# Designing a minibinder against 4-hydroxybenzoyl-CoA thioesterase

The surface covered here is an exposed β-strand, a neighbouring helix and nearby loops on 4-hydroxybenzoyl-CoA thioesterase from Alphaproteobacteria. All structures and outcomes come from computational prediction, and none has been checked by experiment.

Target sequence: MFSNSTSVAIQFGDCDPAGIVYYPNYFRMFDNATAALLSAAFGMNKRLWLEHYRIAGIPMVDTRAKFFIPSQFGDVIDIRSDVVELGRSSFSVRHQVLRGSDLAIEAHEKRVWAKHDSSGTIRSTPLPDDVRTRLTG

Starting binder, 82 residues: MAKVTVEKKDEDGNVVAVITVTEDDDGSLTIEIKPGPDYVEDLFENVNLNVEFKGDKPFRKRIEKILDELLKFAKDLAKKVS

Structure prediction before any mutation:
């Protein structure tokens, strides 16, 4: 399965007054990491692959994250992202935040390959064959 | 271990999303956001929702700010699809 890694420098704006990252900001980082995972797999940025595949997006239908070690202003964290499951119209991603050799967070999310239908409503649609091949790695 | 559950409901009272925050005995937090039992995977609408809190009241008070930010995140995430 395809994987990607990103590094994030923790900014002052990511943190509470004590300098600790607000938990919800991690979910924004994971959303960015999933987009980066797909962009690496497809060889193009998100705007371009949304246009290329003619989809509305990759909405997240569920997520779960366990937080072991907080990060703070000034840290550089590594986010490892793996595709861990492919469904008919969905895929699952695991994110692991590493602080050095220590696992700080493990997160799982499920995404849907989604288009606008003829009425304008968002509907799931099957993963194209080449998308399945590229996410298999 | 302490746990708080937040349910988002539609105008008819159906649970559309569930947010769960659990503090394990080792102090770690688990945050889960998933669709409600009556919702299918491909439902992604930005609707006005009622919010219902269930669970440990002292724990809810300790994590009140986290819950507020998670509710904002869930709302903003839905907007990205629409």
């Amino acid at each position: 399965m395809f994987s990607n890694s990103t590094s994030v420098a923790i900014q002052f704006g990511d943190c509470d007054p004590a300098g600790i990252v607000y938990y919800p900001n991690y979910f924004r980082m994971f959303d960015n990491a999933t987009a980066a995972l797909l962009s690496a797999a497809f060889g193009m940025n998100k705007r371009l692959w949304l246009e290329h595949y003619r989809i509305a997006g990759i909405p997240m239908v569920d997520t779960r994250a366990k937080f072991f070690i907080p990060s703070q202003f000034g840290d550089v964290i590594d986010i490892r992202s793996d595709v861990v499951e492919l469904g008919r119209s969905s895929f699952s991603v695991r994110h692991q935040v590493l602080r050095g050799s220590d696992l700080a967070i493990e997160a799982h999310e499920k995404r849907v390959w989604a288009k606008h239908d003829s009425s304008g409503t968002i509907r799931s649609t099957p993963l194209p064959d080449d998308v399945r091949t590229r996410l298999t790695g | 271990m302490a746990k708080v559950t937040v349910e988002k409901k539609d105008e008819d009272g159906n649970v559309v999303a569930v947010i769960t925050v659990t503090e394990d005995d080792d102090g770690s937090l688990t945050i889960e956001i998933k669709p409600g039992p009556d919702y299918v995977e491909d439902l992604f609408e930005n609707v006005n929702l009622n919010v219902e809190f269930k669970g440990d009241k002292p724990f809810r008070k300790r994590i009140e700010k986290i819950l507020d930010e998670l509710l904002k995140f869930a709302k903003d995430l839905a907007k990205k699809v629409s």

Each trial changes the template, meaning the best design so far. The first template is the starting binder, which the model cannot place confidently on the target.

## Trial 1: V81L

V81L leaves computed binding about level. With either side chain in the binder's second helix, the placement is uncertain, so Val81 stays.

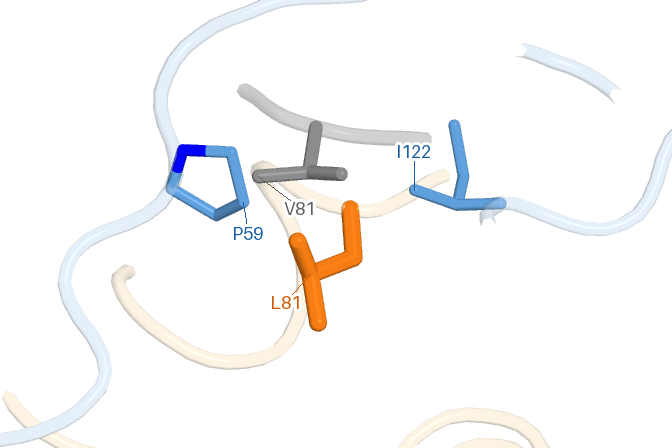
V81L near target Pro59 and Ile122, with the old side chain gray, the new one orange and target residues blue. The close-ups each come from a single predicted structure, whose polar contacts are dashed; the discussion ignores those that don't recur across predictions.

## Trial 2: E32S

E32S makes no real difference by the score. Removing this charge from the binder's third strand yields no reliable docking, and the template keeps Glu32.

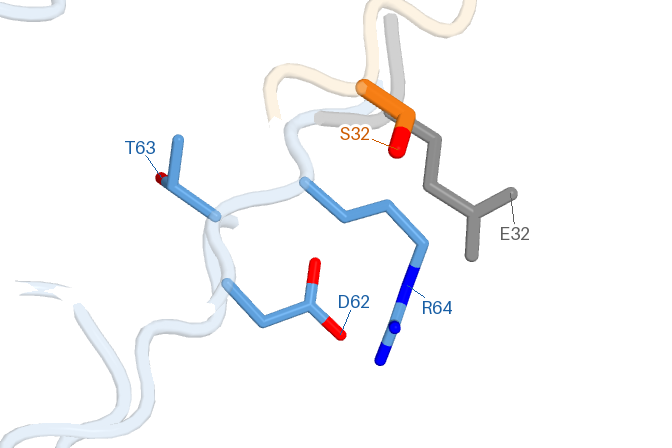
E32S beside target Asp62, Thr63 and Arg64.

## Trial 3: P35V

With P35V, the modelled interface improves. The binder now has a defined position, with Val35 in its third strand touching target Val61 and forming a backbone hydrogen bond to it. Proline lacks an amide hydrogen and suits strands poorly, so replacing it probably permits strand pairing. This becomes the template.

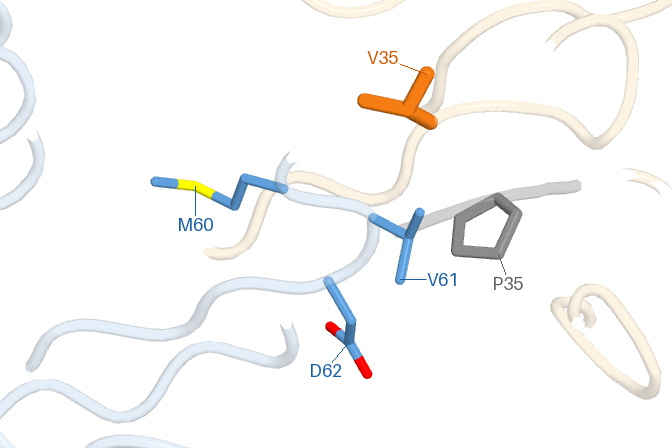
P35V beside target Met60, Val61 and Asp62.

## Trial 4: P37L/F73Y

P37L/F73Y is a better predicted binder, and both changes carry forward. Loop residue Pro37 had no stable contact, whereas leucine nestles against target Pro59, Val112, Ile122 and Ser124. In the second helix, Tyr73 keeps phenylalanine's contact with target Phe27 and adds a hydrogen bond to target Asp31. Either change could account for the gain.

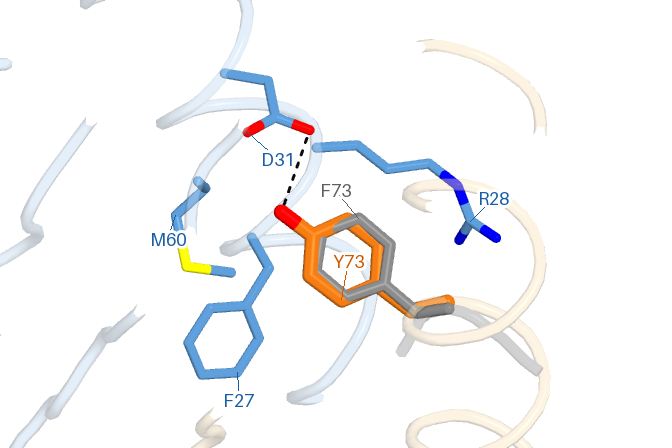
F73Y with target Phe27, Arg28, Asp31 and Met60.

## Trial 5: D24Y/Y73N

Computed binding goes down with D24Y/Y73N, and the placement becomes uncertain. Tyrosine cannot reproduce the salt bridge from binder Asp24, in the second strand, to target Lys66. Asparagine is probably too short to cover target Phe27 as Tyr73 does.

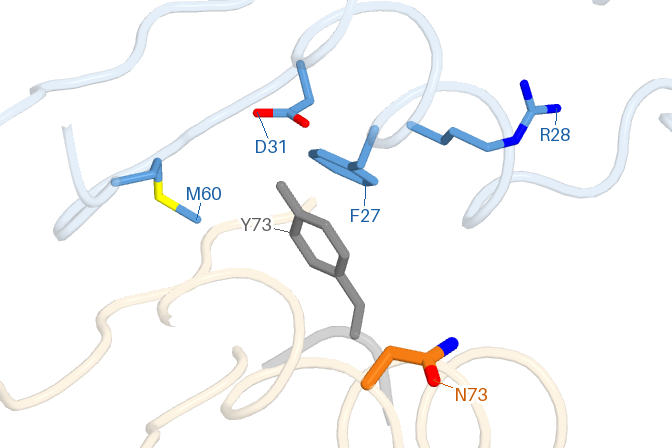
Y73N with target Phe27, Arg28, Asp31 and Met60.

## Trial 6: L29F/L37F

L29F/L37F is inferior by the score. Binder Phe29 retains the backbone bond to target Phe67 but loses leucine's contact with target Tyr23, and Phe37 finds no lasting partner. The binder shifts, breaking its Tyr73 bond to target Asp31. The rings may fit less well than leucines.

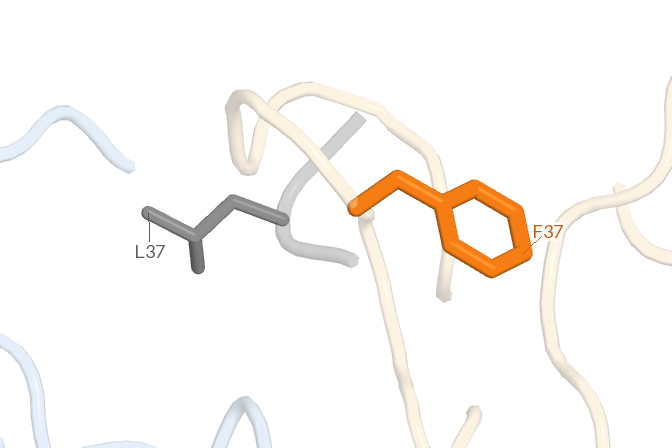
L37F, with the old binder overlaid on the new pose and no target residue close enough to draw.

## Trial 7: D24Q/V81F

The modelled interface deteriorates under D24Q/V81F. Neutral Gln24 gives up the salt bridge to target Lys66. Binder Phe81 adds target Ile58 to valine's contacts with Pro59 and Ile122, but more contact does not make the pair an improvement.

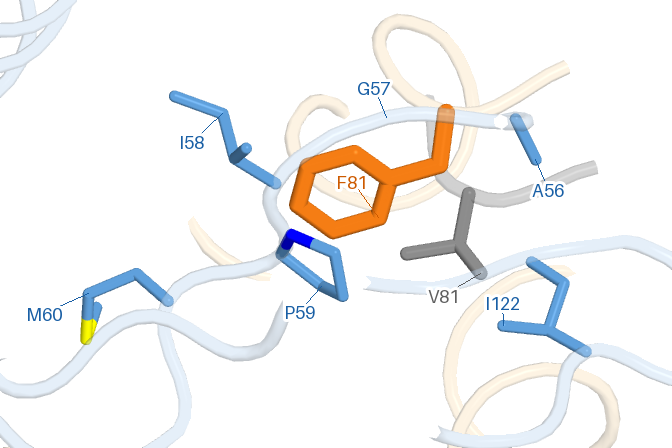
V81F near target Gly57, Ile58, Pro59 and Ile122.

## Trial 8: I31V/L37F

I31V/L37F gives a poorer predicted binder. In the third strand, Val31 preserves isoleucine's contacts with target Phe27 and Phe67 and its backbone bond to Ala65. Binder Phe37 again leaves the patch that leucine covered, making it the likelier cause.

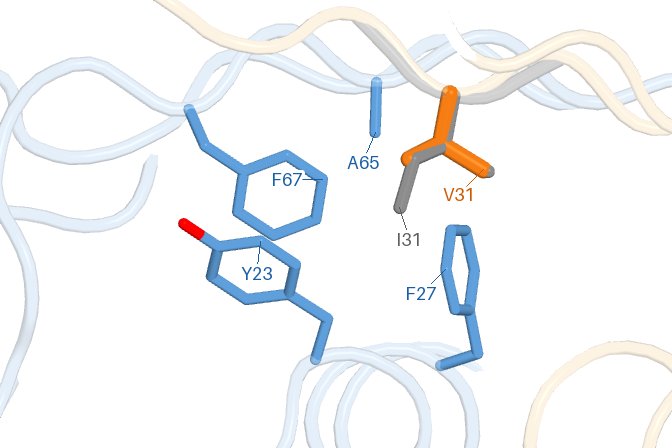
I31V among target Tyr23, Phe27, Ala65 and Phe67.

## Trial 9: I31Q/S82I

With I31Q/S82I, computed binding falls sharply and no dependable docking remains. Binder Ser82 had no consistent contact, so suspicion falls on putting polar glutamine where Ile31 meets target Phe27 and Phe67.

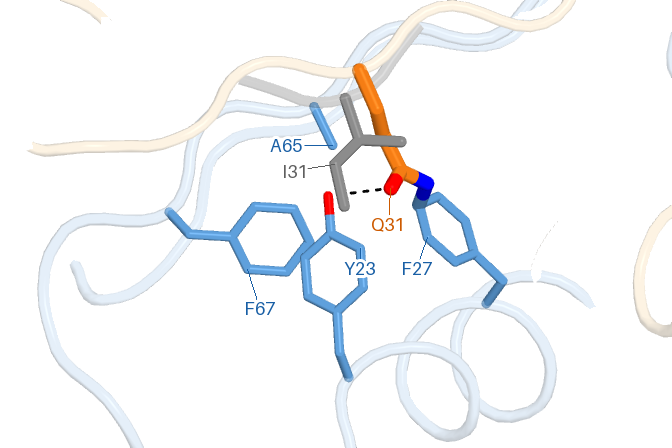
I31Q among target Tyr23, Phe27, Ala65 and Phe67.

## Trial 10: S28K/L29H

S28K/L29H is inferior to the template by the score. In the third strand, Lys28 rests against target Phe68, which serine only grazed. Binder His29 keeps leucine's contact with target Tyr23 and adds a hydrogen bond to it. These added contacts do not explain the decline.

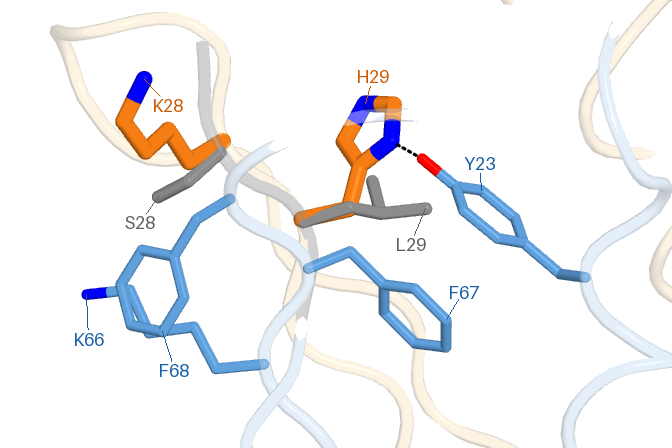
S28K/L29H with target Tyr23, Lys66, Phe67 and Phe68.

## Trial 11: T30D/E32P/I66Q/E69F

The modelled interface deteriorates badly with T30D/E32P/I66Q/E69F, and the binder's position becomes unclear. In the template, binder Thr30 and Glu32 lie against target Arg64, while Ile66 and Glu69 in the second helix meet target Pro24 and its neighbours. Proline in the pairing strand is a plausible culprit, though any of the four could contribute.

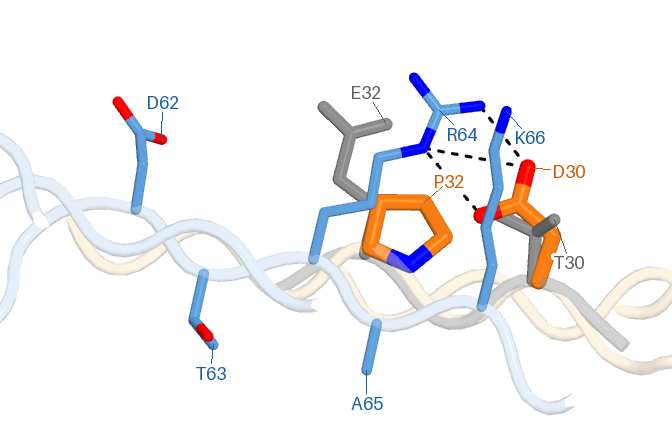
T30D/E32P along target Asp62 through Lys66.

## Trial 12: K65Q/E69R

K65Q/E69R lowers computed binding and leaves the docking in doubt. In the template, binder Lys65 has a backbone hydrogen bond with target Tyr22, and Glu69 touches target Tyr22 and Pro24. Altering both charges may unsettle this stretch of helix.

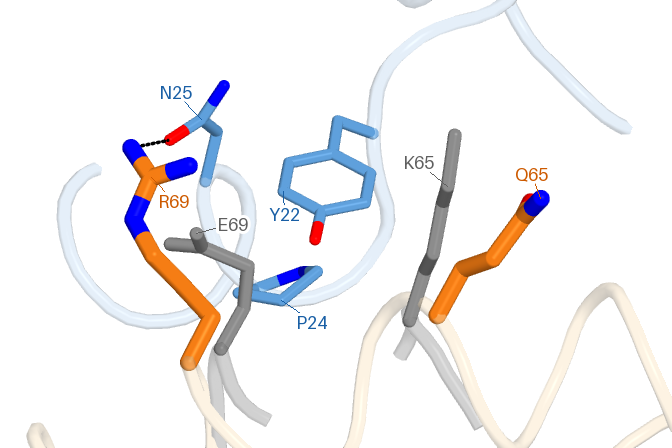
K65Q/E69R near target Tyr22, Pro24 and Asn25.

## Trial 13: I31V/L37Y

I31V/L37Y is a poorer predicted binder, with no trustworthy placement. Val31 held its contacts in trial 8, which suggests that an aromatic ring again substitutes poorly for binder Leu37. Valine's own effect remains unknown.

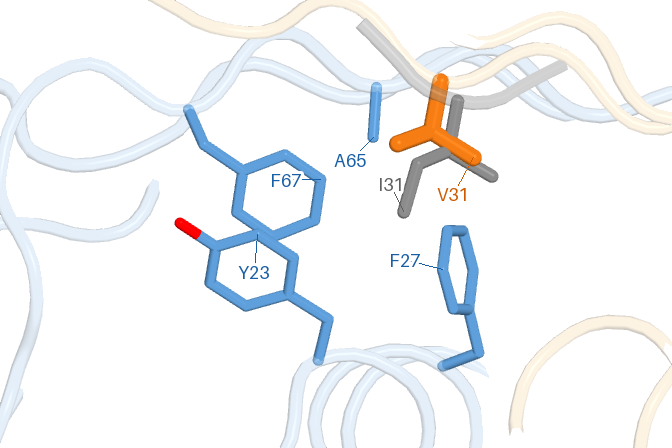
I31V with target Tyr23, Phe27, Ala65 and Phe67.

## Trial 14: S28T/E69D

Computed binding goes up with S28T/E69D, which becomes the template. Binder Thr28 sits against target Lys66 and Phe68 more closely than serine did. Asp69 keeps glutamate's contacts and gains a hydrogen bond to target Tyr22, perhaps because the shorter chain positions its carboxylate better. The pair gains even though binder Asp24 loses its salt bridge.

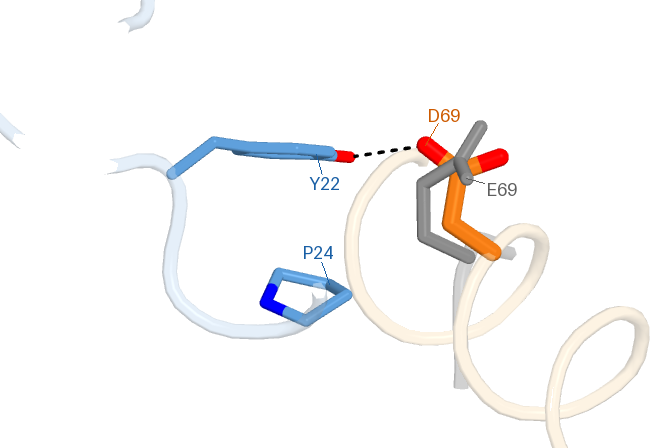
E69D beside target Tyr22 and Pro24.

## Trial 15: S82Q

S82Q is essentially tied by the score. The binder's last residue, previously without a stable partner, gains a backbone hydrogen bond with target Lys46 to no clear benefit. Ser82 stays.

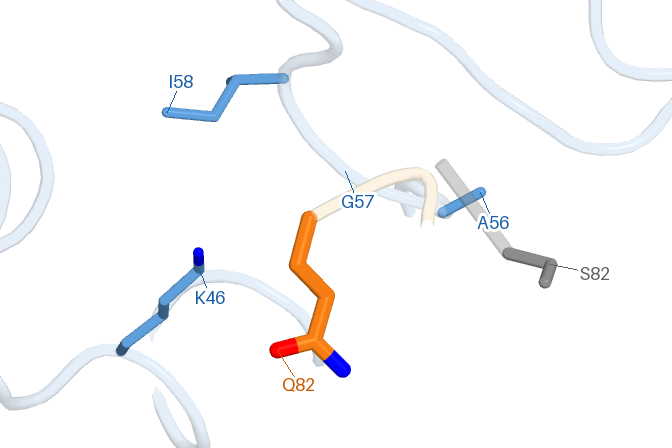
S82Q near target Lys46, Ala56, Gly57 and Ile58, with the old binder overlaid on the new pose.

## Trial 16: T28L/I31M/L37V/D69Y

T28L/I31M/L37V/D69Y is a much poorer predicted binder and cannot be placed reliably. All four positions touch the target in the template, including binder Ile31 against target Phe27 and Phe67, and Asp69 bonded to target Tyr22. Reshaping so many contacts together obscures the cause.

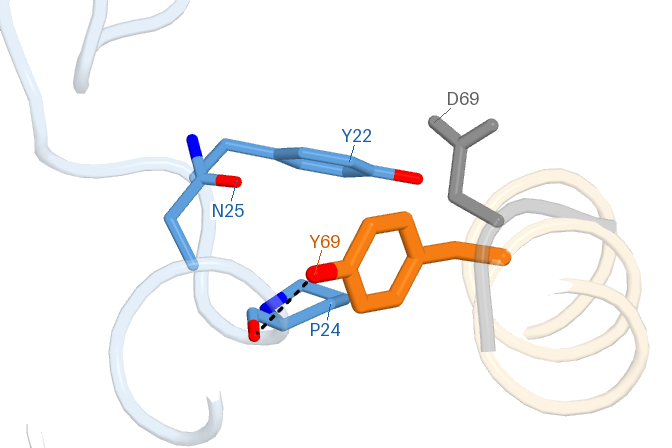
D69Y near target Tyr22, Pro24 and Asn25.

## Trial 17: T28N/V40L/K65R/L77M

The modelled interface improves greatly with T28N/V40L/K65R/L77M, and all four changes enter the template. Leu40, in the first helix, reaches target Pro59 and Ile122, where valine had no steady contact. Met77, in the second helix, meets target Pro59, whereas leucine met Met60. Binder Ile33 now touches target Phe27 and Met60.

Arg65 keeps the backbone bond to target Tyr22, and Asn28 makes lighter contact than threonine. Fuller nonpolar coverage around target Pro59 is a reasonable explanation, but no change is tested alone.

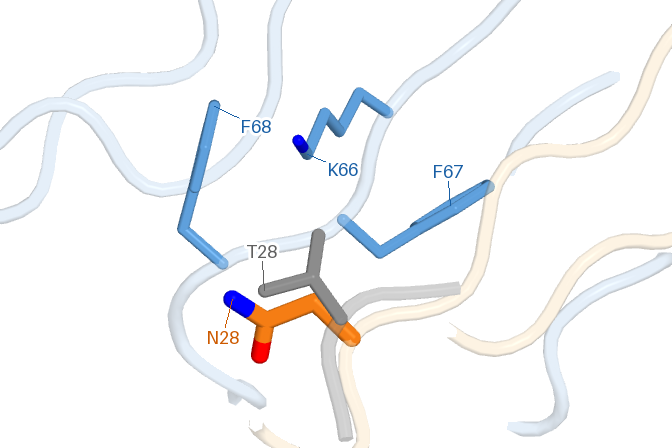
T28N beside target Lys66, Phe67 and Phe68.

## Trial 18: E52A

E52A brings computed binding down, so Glu52 stays. Neither residue at this position in the binder's fourth strand has a stable target contact, so the interface offers no explanation.

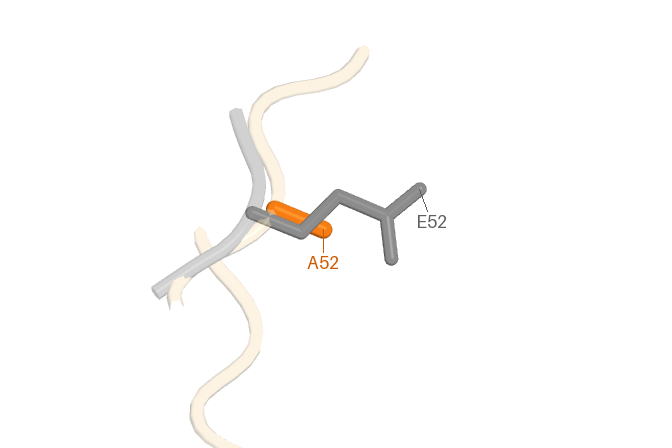
E52A, with no target residue close enough to draw.

## What this target wants from a binder

The best design comes from trial 17. It is far superior to the start by the score and has a confidently predicted interface.

Final sequence: MAKVTVEKKDEDGNVVAVITVTEDDDGNLTIEIKVGLDYLEDLFENVNLNVEFKGDKPFRKRIERILDDLLKYAKDMAKKVS

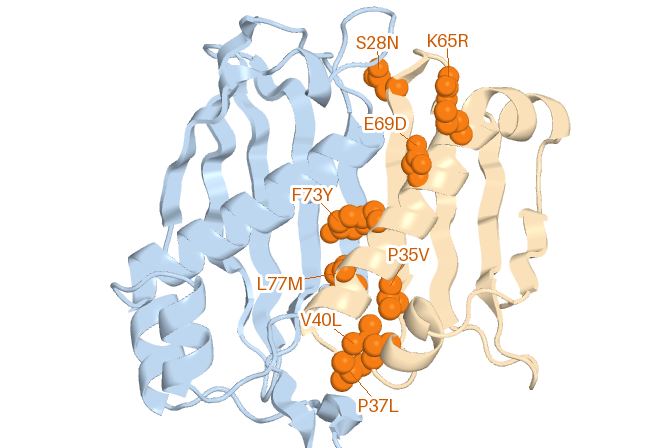
The final complex, with the target pale blue, the binder pale orange and side chains that differ from the start as orange spheres.

The predictions favor a binder strand that pairs with the target's exposed strand. Binder Leu29, Ile31, Ile33 and Val35 form backbone bonds to target Phe67, Ala65, Thr63 and Val61, respectively. Aliphatic side chains suit these positions, with the first three covering target Tyr23, Phe27, Met60 and Phe67. Replacing Pro35 is the only change that helps on its own.

They also favor nonpolar coverage of target Pro59, Val112 and Ile122, supplied by binder Leu37, Leu40, Met77 and Val81. Along the second helix, Ile66 and Leu70 cover target Pro24, while Tyr73 combines a ring against target Phe27 with a hydrogen bond to Asp31. A short acid at binder position 69 bonds to target Tyr22. Binder Asp24 again pairs with target Lys66 in the final model, though trial 14 improves without that bridge.

The predictions argue against proline in the pairing strand, aromatic rings at binder position 37, and polar replacements for Leu29 or Ile31, although most of that evidence comes from combined changes. An added contact does not guarantee better computed binding, and a residue without one, such as binder Glu52, can still matter.